# Shaping a minibinder against a spider lipid-recognition protein

The target is an MD-2-related lipid-recognition domain-containing protein from Araneoidea.

Target sequence: MDKALCRVLLLLLVQFVLRSEAFQECDGIENGITDFSVEVLDCEYIQLCVVPVGTTLYIKTTFVPQQNLKELKGRVSSKMGVLLVPKGPSRFVCANSISKEAGHCDKTEGLIQGRTYVYIEEFPIRSQYRELQMMIRVELYTGYRPSNNNTILCYEIPLLVTSES

Starting binder sequence: SPTRRDPRFQELRALFSQDPDDEANQQGLAALERFASGNAGERRQIKEIVLKLARNLERIKEPTPGTRLMLEVYELLIEKAAEAMQ

Predicted structure:
């Protein structure tokens, strides 16, 4: 076992990590949407997003529904250990998404099976989060509030907040 | 629980419930409820988180009324955690 093989493996692991748009799936939730991807603007490394206080992150979820979804809602939360705090009220996904096929999500039709949607949420980095590590949890669900039974997509993004710069 | 019976807890809970769309109110309520329902380990973890949040809020030179209310919540939870350790 030799130094050249170790160096190649290390370089491959670094390239894999740098090219991976990894996020964590939420414990205890089986995603009903499997064709999705996540982008976070102003986050150079989504496996641990490191940003200063005062940044507003824009979280883009691109996904393809596997069924028609008329009243899909989204919620974004800060998770600090066992403490889970919603950022605000839940939002209707259609009203805050664009369709790559149709441009606009028609609220009377809702989300159409097989179409590609880009759902956008904002996450402002508040001063009280200075020097904290947390997870940003994004939940897409049906019904009144998220639960294991009605959540169809859930993921978490690791976040480290630095001081203002 | 002793936390739920504290008059300050009840007062803060009622006050936070007046504007449920406010993020600071949601965060204060979540911290109060999780601490009250949590086991000893969870209370210690929340205390550690709340200590950091409180220190960061204390750095704000011109705090809003919502910021001051958050500090009251965090101070209550720190006090209750200290009492539980006695």
């Amino acid at each position: 076992m030799d130094k050249a093989l170790c160096r190649v493996l290390l370089l491959l692991l670094v390239q894999f990590v740098l090219r991976s748009e990894a996020f964590q799936e939420c414990d205890g939730i089986e995603n009903g949407i499997t064709d999705f991807s996540v982008e976070v603007l102003d986050c150079e490394y989504i496996q641990l997003c490191v940003v200063p206080v005062g940044t507003t992150l824009y979280i883009k979820t691109t996904f393809v529904p596997q069924q028609n979804l008329k009243e899909l809602k989204g919620r974004v939360s800060s998770k600090m250990g066992v403490l889970l705090v919603p950022k605000g009220p839940s939002r209707f996904v259609c009203a805050n998404s664009i369709s790559k096929e149709a441009g606009h999500c028609d609220k009377t039709e809702g989300l159409i099976q097989g179409r590609t949607y880009v759902y956008i949420e904002e996450f402002p980095i508040r001063s009280q989060y200075r020097e904290l590590q947390m997870m940003i949890r994004v939940e897409l669900y049906t019904g009144y509030r998220p639960s294991n039974n009605n959540t169809i997509l859930c993921y978490e993004i690791p976040l480290l907040v630095t001081s203002e710069s | 629980s002793p936390t739920r019976r504290d008059p300050r807890f009840q007062e803060l809970r009622a006050l936070f419930s007046q504007d449920p769309d406010d993020e600071a109110n949601q965060q204060g309520l979540a911290a109060l409820e999780r601490f009250a329902s949590g086991n000893a380990g969870e209370r210690r973890q929340i205390k550690e988180i709340v200590l950091k949040l409180a220190r960061n809020l204390e750095r704000i030179k011109e705090p809003t009324p919502g910021t001051r209310l958050m500090l009251e919540v965090y101070e209550l939870l720190i006090e209750k955690a200290a009492e539980a350790m006695q």

All structures and effects described here are computed predictions, plausible but untested by experiment.

## Binder helix 2, the loops and their neighbours

Problem: Does Glu23Lys improve complementarity with the target?

Solution: No, predicted binding worsens. The mutation reverses a charge on binder helix 2. Neither this design nor the starting one can be placed reliably on the target, so contacts cannot explain the decline. The starting design remains the current lead.

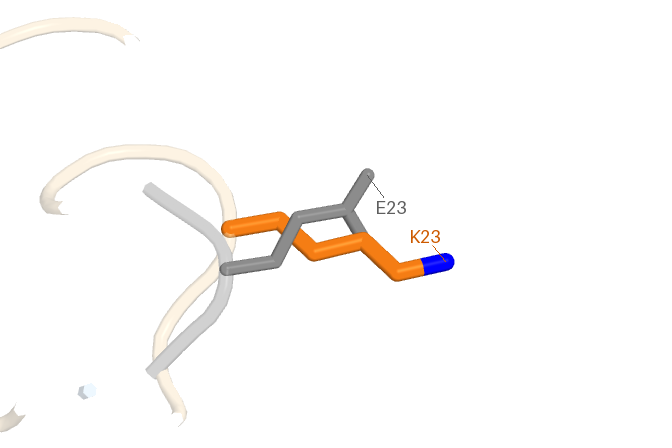
Glu23Lys in overlaid binders, with the old side chain gray and the new one orange; target residues, otherwise blue, are too distant to appear. The close-ups each come from a single predicted structure, whose polar contacts are dashed; a bond that most other predictions lack is treated as absent in the text.

Problem: Is Ile60Phe positive, negative or null for affinity?

Solution: Negative, the model predicts. A branched hydrophobic side chain in a binder loop becomes a larger aromatic one. The binding arrangement stays uncertain, and the mutation is dropped.

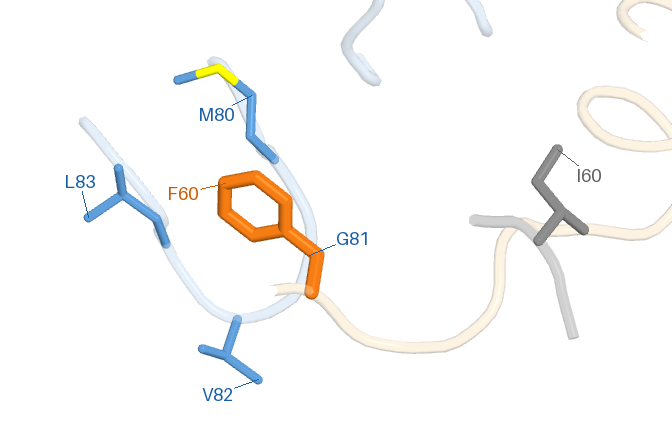
Ile60Phe in overlaid binders, with target Met80, Gly81, Val82 and Leu83.

Problem: Does Asp21Glu + Leu57Phe compromise recognition of the target?

Solution: Yes, predicted recognition suffers. The pair lengthens an acidic loop residue and adds a ring to helix 3. With no dependable contacts to compare, the cause is unclear. Neither is kept.

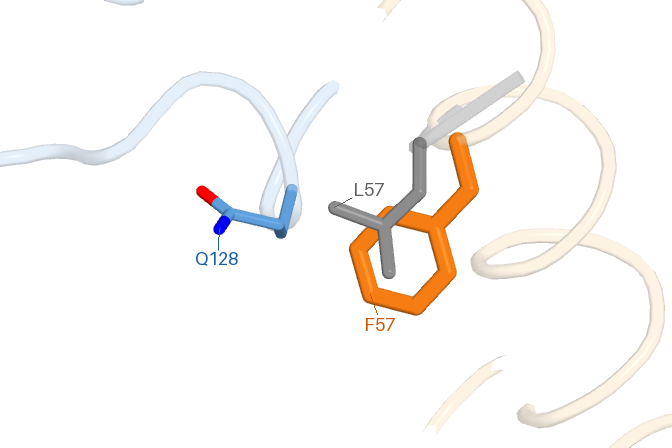
Leu57Phe beside target Gln128.

Problem: How does Gln27Asn compare with the current lead?

Solution: It is predicted to underperform. This helix 2 side chain keeps its amide but loses a carbon of reach. The binder still has no settled position, and Gln27 stays.

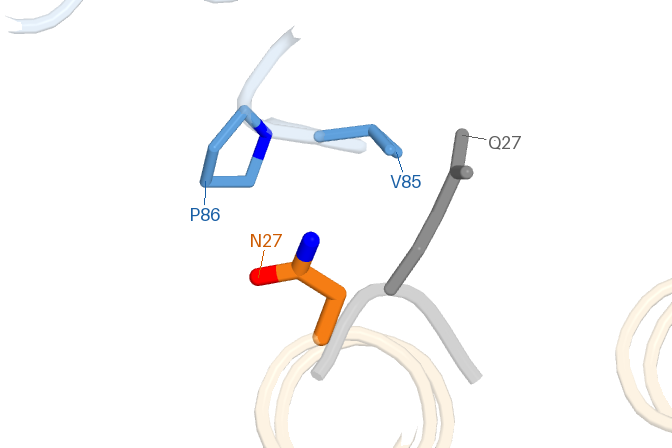
Gln27Asn in overlaid binders, with target Val85 and Pro86.

## Along binder helix 3

Problem: Does Leu53Ile + Arg59Gln improve the fit to the target?

Solution: No, modelled binding worsens, and both are discarded. Isoleucine branches close to the backbone and generally suits helices less well than leucine, while glutamine removes a positive charge. The complex is too uncertain to show whether either effect matters.

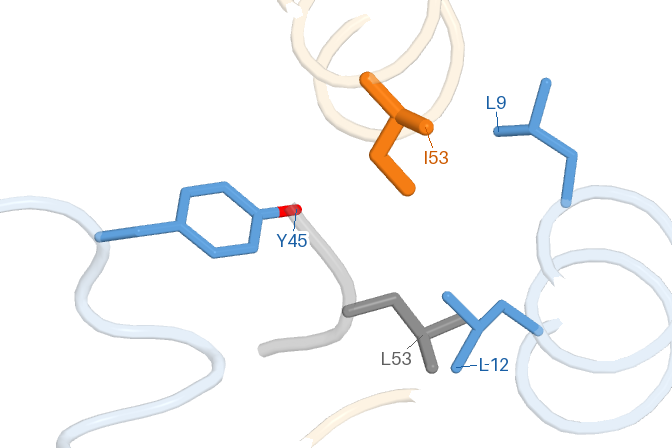
Leu53Ile in overlaid binders, with target Leu9, Leu12 and Tyr45.

Problem: Would you rate Ala30Pro + Asn56Ser as positive, negative or null for affinity?

Solution: Negative, by prediction. Proline may disrupt helix 2, and serine shortens a polar side chain on helix 3. No trustworthy interface emerges to test either explanation, and the current lead stands.

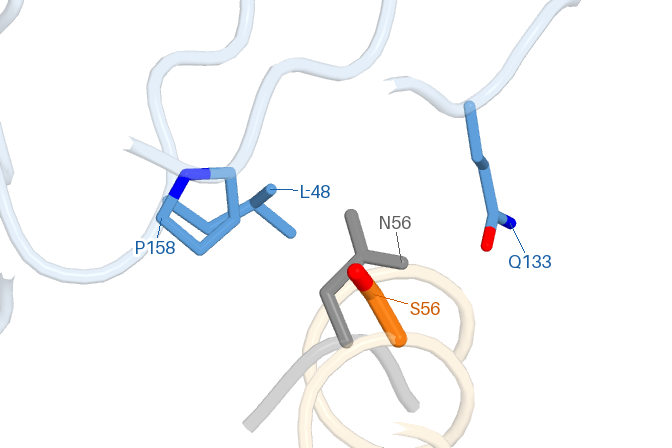
Asn56Ser in overlaid binders, with target Leu48, Gln133 and Pro158.

Problem: Does Asn56Ile + Arg59Lys compromise recognition?

Solution: Yes, recognition is expected to weaken. Helix 3 trades an amide for a hydrophobic group and one positive residue for another. Its placement remains unresolved, leaving the result unexplained, and both mutations are dropped.

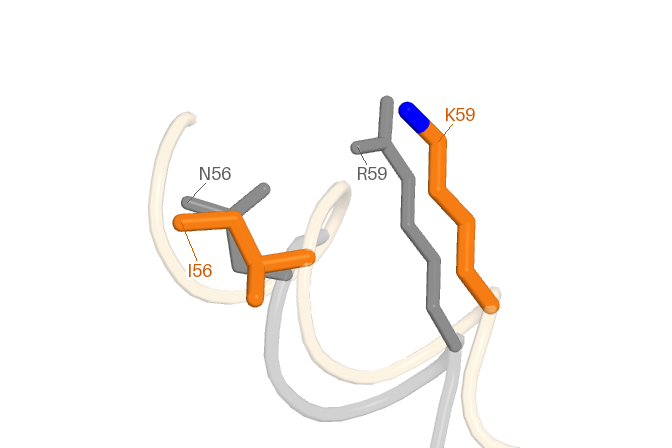
Asn56Ile + Arg59Lys in overlaid binders, with no target residue near enough to draw.

Problem: How does Glu42Leu + Ile46Thr fare against the current lead?

Solution: It underperforms in the model. Helix 3 becomes more hydrophobic at one position and more polar a turn later, again without a credible binding arrangement. The starting design carries on.

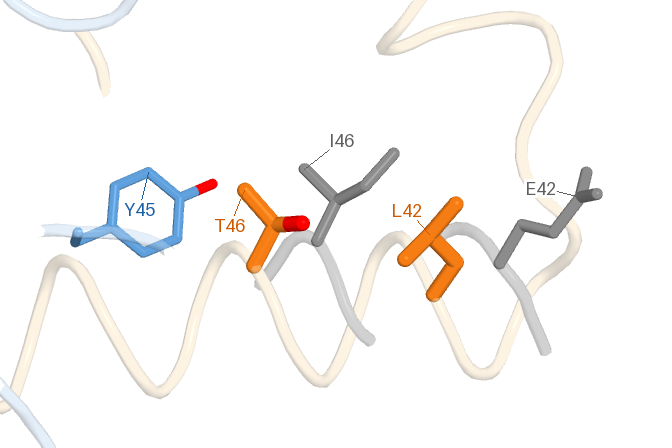
Glu42Leu + Ile46Thr in overlaid binders, with target Tyr45.

## Binder positions 26, 45 and 60

Problem: Does Gln26Glu + Ile60Glu improve complementarity?

Solution: Yes, predicted binding improves greatly, and this becomes the current lead. The binder now has a well-defined position: its Glu26 rests against target Pro86, and its Glu60 hydrogen-bonds to target Ser127. A carboxylate can accept that bond, whereas isoleucine and phenylalanine side chains cannot. The added negative charge may also suit a target site containing Lys87, Arg126 and Arg130. The mutations arrive together, so neither earns sole credit.

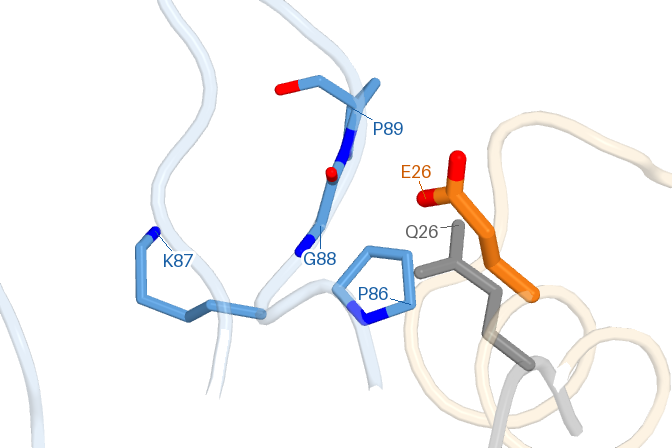
Gln26Glu with target Pro86, Lys87, Gly88 and Pro89.

Problem: Is Glu26Gln + Gln45Tyr positive, negative or null for affinity?

Solution: Strongly negative, the model predicts. In the current lead, Glu26 meets target Pro86, while Gln45 lies against target Gly81 and Val82 and hydrogen-bonds to the Val82 backbone. After the mutations, the binder can no longer be positioned reliably. Tyrosine may crowd that target loop, or losing the charge at position 26 may matter. Neither mutation is kept.

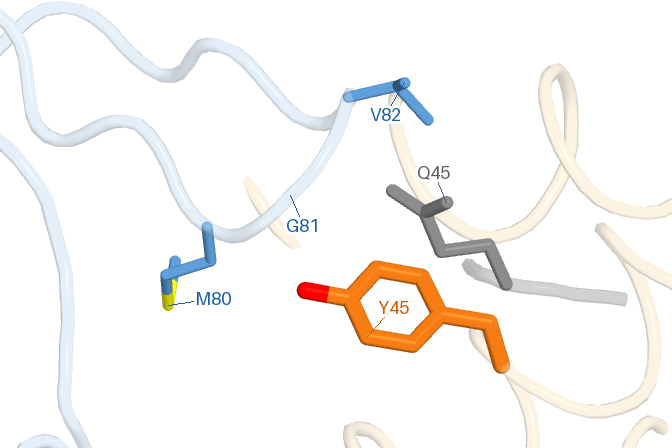
Gln45Tyr with target Met80, Gly81 and Val82.

## Binder helices 2 and 4

Problem: Does Thr67Glu compromise recognition?

Solution: No, predicted recognition improves, making this the current lead. On helix 4, Thr67 has no persistent target contact, while the longer glutamate just grazes target Ser127. Elsewhere, binder Ala30 settles against target Pro86, binder Glu23 leaves target Lys87, and binder Gln45 loses its hydrogen bond to target Val82. So light a touch hardly explains the gain, which may reflect favorable charge or a small shift across the interface.

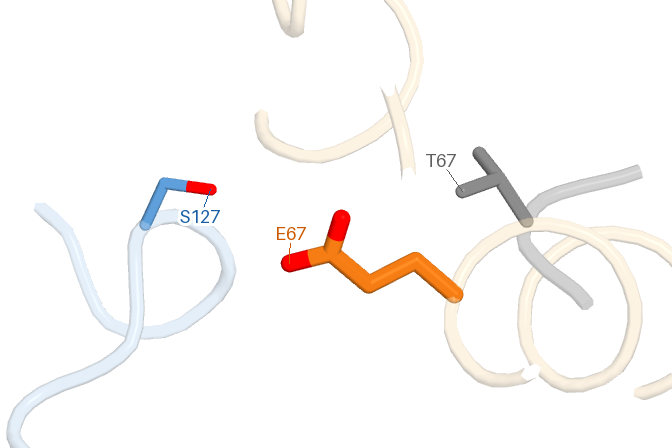
Thr67Glu near target Ser127.

Problem: How does Gln27Tyr + Ser37Glu compare with the current lead?

Solution: It is predicted to underperform by a wide margin and is discarded. Binder Gln27 leans on target Val85 and hydrogen-bonds to the backbone of target Lys87. Tyrosine keeps the Val85 contact, but bonds to target Ser78 instead and reaches target Met80 and Tyr129. Binder Glu23 regains target Lys87, while binder Arg34 loses target Leu83.

New contacts evidently need not mean a better fit: the ring may pull helix 2 out of alignment. Position 37 makes no lasting contact in either form, but its mutation could still contribute.

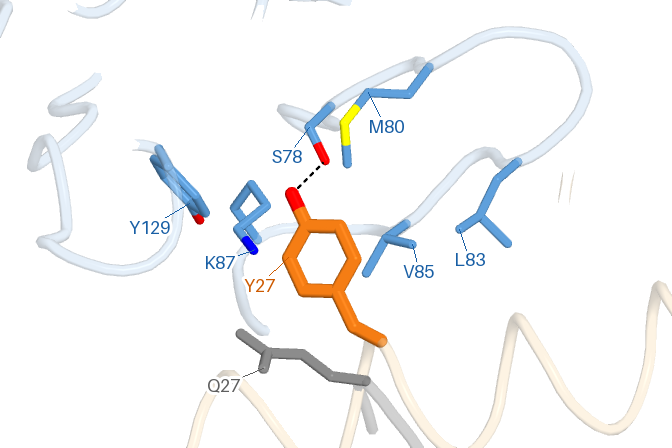
Gln27Tyr in overlaid binders, with target Ser78, Met80, Leu83, Val85, Lys87 and Tyr129.

Problem: Does Glu26Leu + Pro65Glu improve the fit at the interface?

Solution: Yes, computed binding improves, and both join the current lead. Binder Glu26 touches target Pro86 and Gly88, whereas leucine covers Gly88 and Pro89. These residues offer no charged side chain, so a hydrophobic partner plausibly suits them. Binder Arg34 also gains side-chain contact with target Val82, and binder Gln45 recovers its bond to that residue's backbone. Position 65 has no regular target partner, though replacing its proline could help through charge or the shape of helix 4.

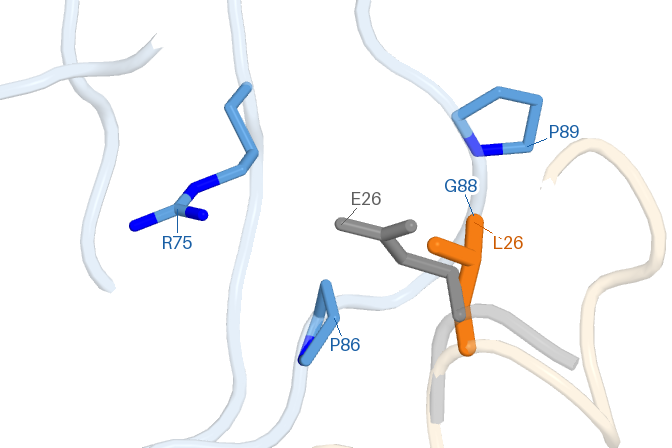
Glu26Leu with target Arg75, Pro86, Gly88 and Pro89.

Problem: Would you rate Arg34Lys + Tyr74Glu as positive, negative or null for affinity?

Solution: Strongly negative, by prediction, so the current lead stands. Binder Arg34 lies along target Val82 and Leu83 and hydrogen-bonds to the Val82 backbone, while binder Tyr74 bonds to target Gln128. With both replaced, the model finds no convincing arrangement. The shorter side chains may fail to reach their partners, but their effects cannot be separated.

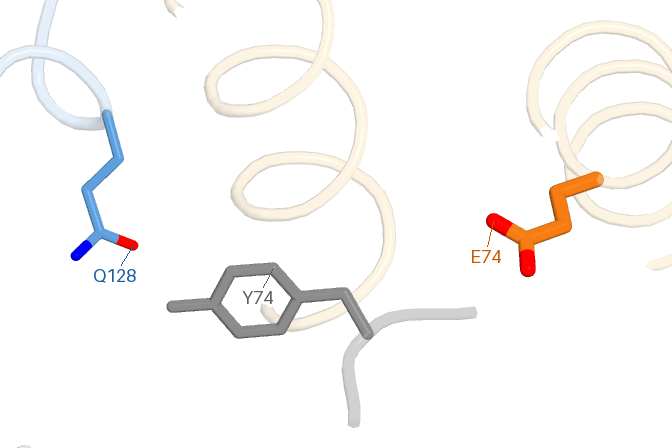
Tyr74Glu laid onto the earlier design's pose, with target Gln128.

Problem: Does Arg34Gln + Ala84Glu compromise recognition?

Solution: No, predicted recognition improves, and both are kept. Binder Gln34 retains contact with target Leu83 but exchanges target Val82 for Leu84, both touching it and bonding to its backbone. A neutral amide can donate and accept hydrogen bonds, which may suit this strand. Binder Glu42 loses contact with target Val82, and binder Gln45 again loses its hydrogen bond there. Binder position 84 has no consistent contact before or after, so any contribution from it is probably indirect.

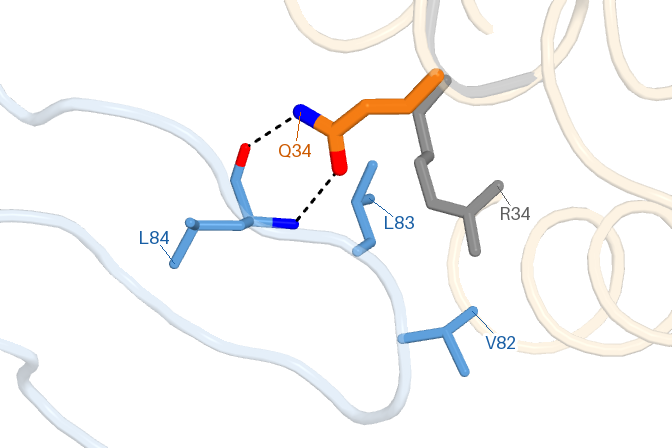
Arg34Gln with target Val82, Leu83 and Leu84.

## The whole interface

This last design is the best overall, with predicted binding far better than at the start. It carries Gln26Leu + Arg34Gln + Ile60Glu + Pro65Glu + Thr67Glu + Ala84Glu.

Final binder sequence: SPTRRDPRFQELRALFSQDPDDEANLQGLAALEQFASGNAGERRQIKEIVLKLARNLEREKEPTEGERLMLEVYELLIEKAAEEMQ

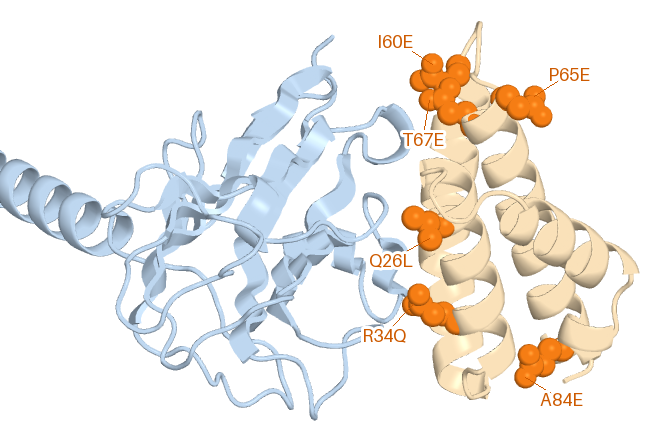
The final complex, with the target pale blue, the binder pale orange and side chains that differ from the start as orange spheres.

Along target Leu83 to Pro89, the predictions favor a helix mixing nonpolar side chains with amides. Binder Leu26 and Ala30 cover the prolines, while Gln27 and Gln34 hydrogen-bond to the backbone. Beside them, the aliphatic binder residues Ile46, Ile49 and Leu53 meet a hydrophobic target patch of Met80, Val82, Leu83, Tyr129 and Leu132.

Around target Arg126 to Arg130, they favor polar partners. Binder Glu23 forms a salt bridge with target Arg126, and binder Glu60 bonds to target Ser127. Binder Tyr74 bonds to target Gln128, and binder Asn56 to the backbone of target Gln128 and Arg130.

The predictions disfavor lysine at binder position 23, asparagine at 27 and phenylalanine at 60, each tested alone in the starting design. Tyrosine at 27 or 45 and Arg34Lys + Tyr74Glu also look risky, though that evidence comes from paired mutations. Every improved design introduces a glutamate, but so do several poorer ones, so the predictions favor adding negative charge where it leaves key hydrogen-bonding side chains in place.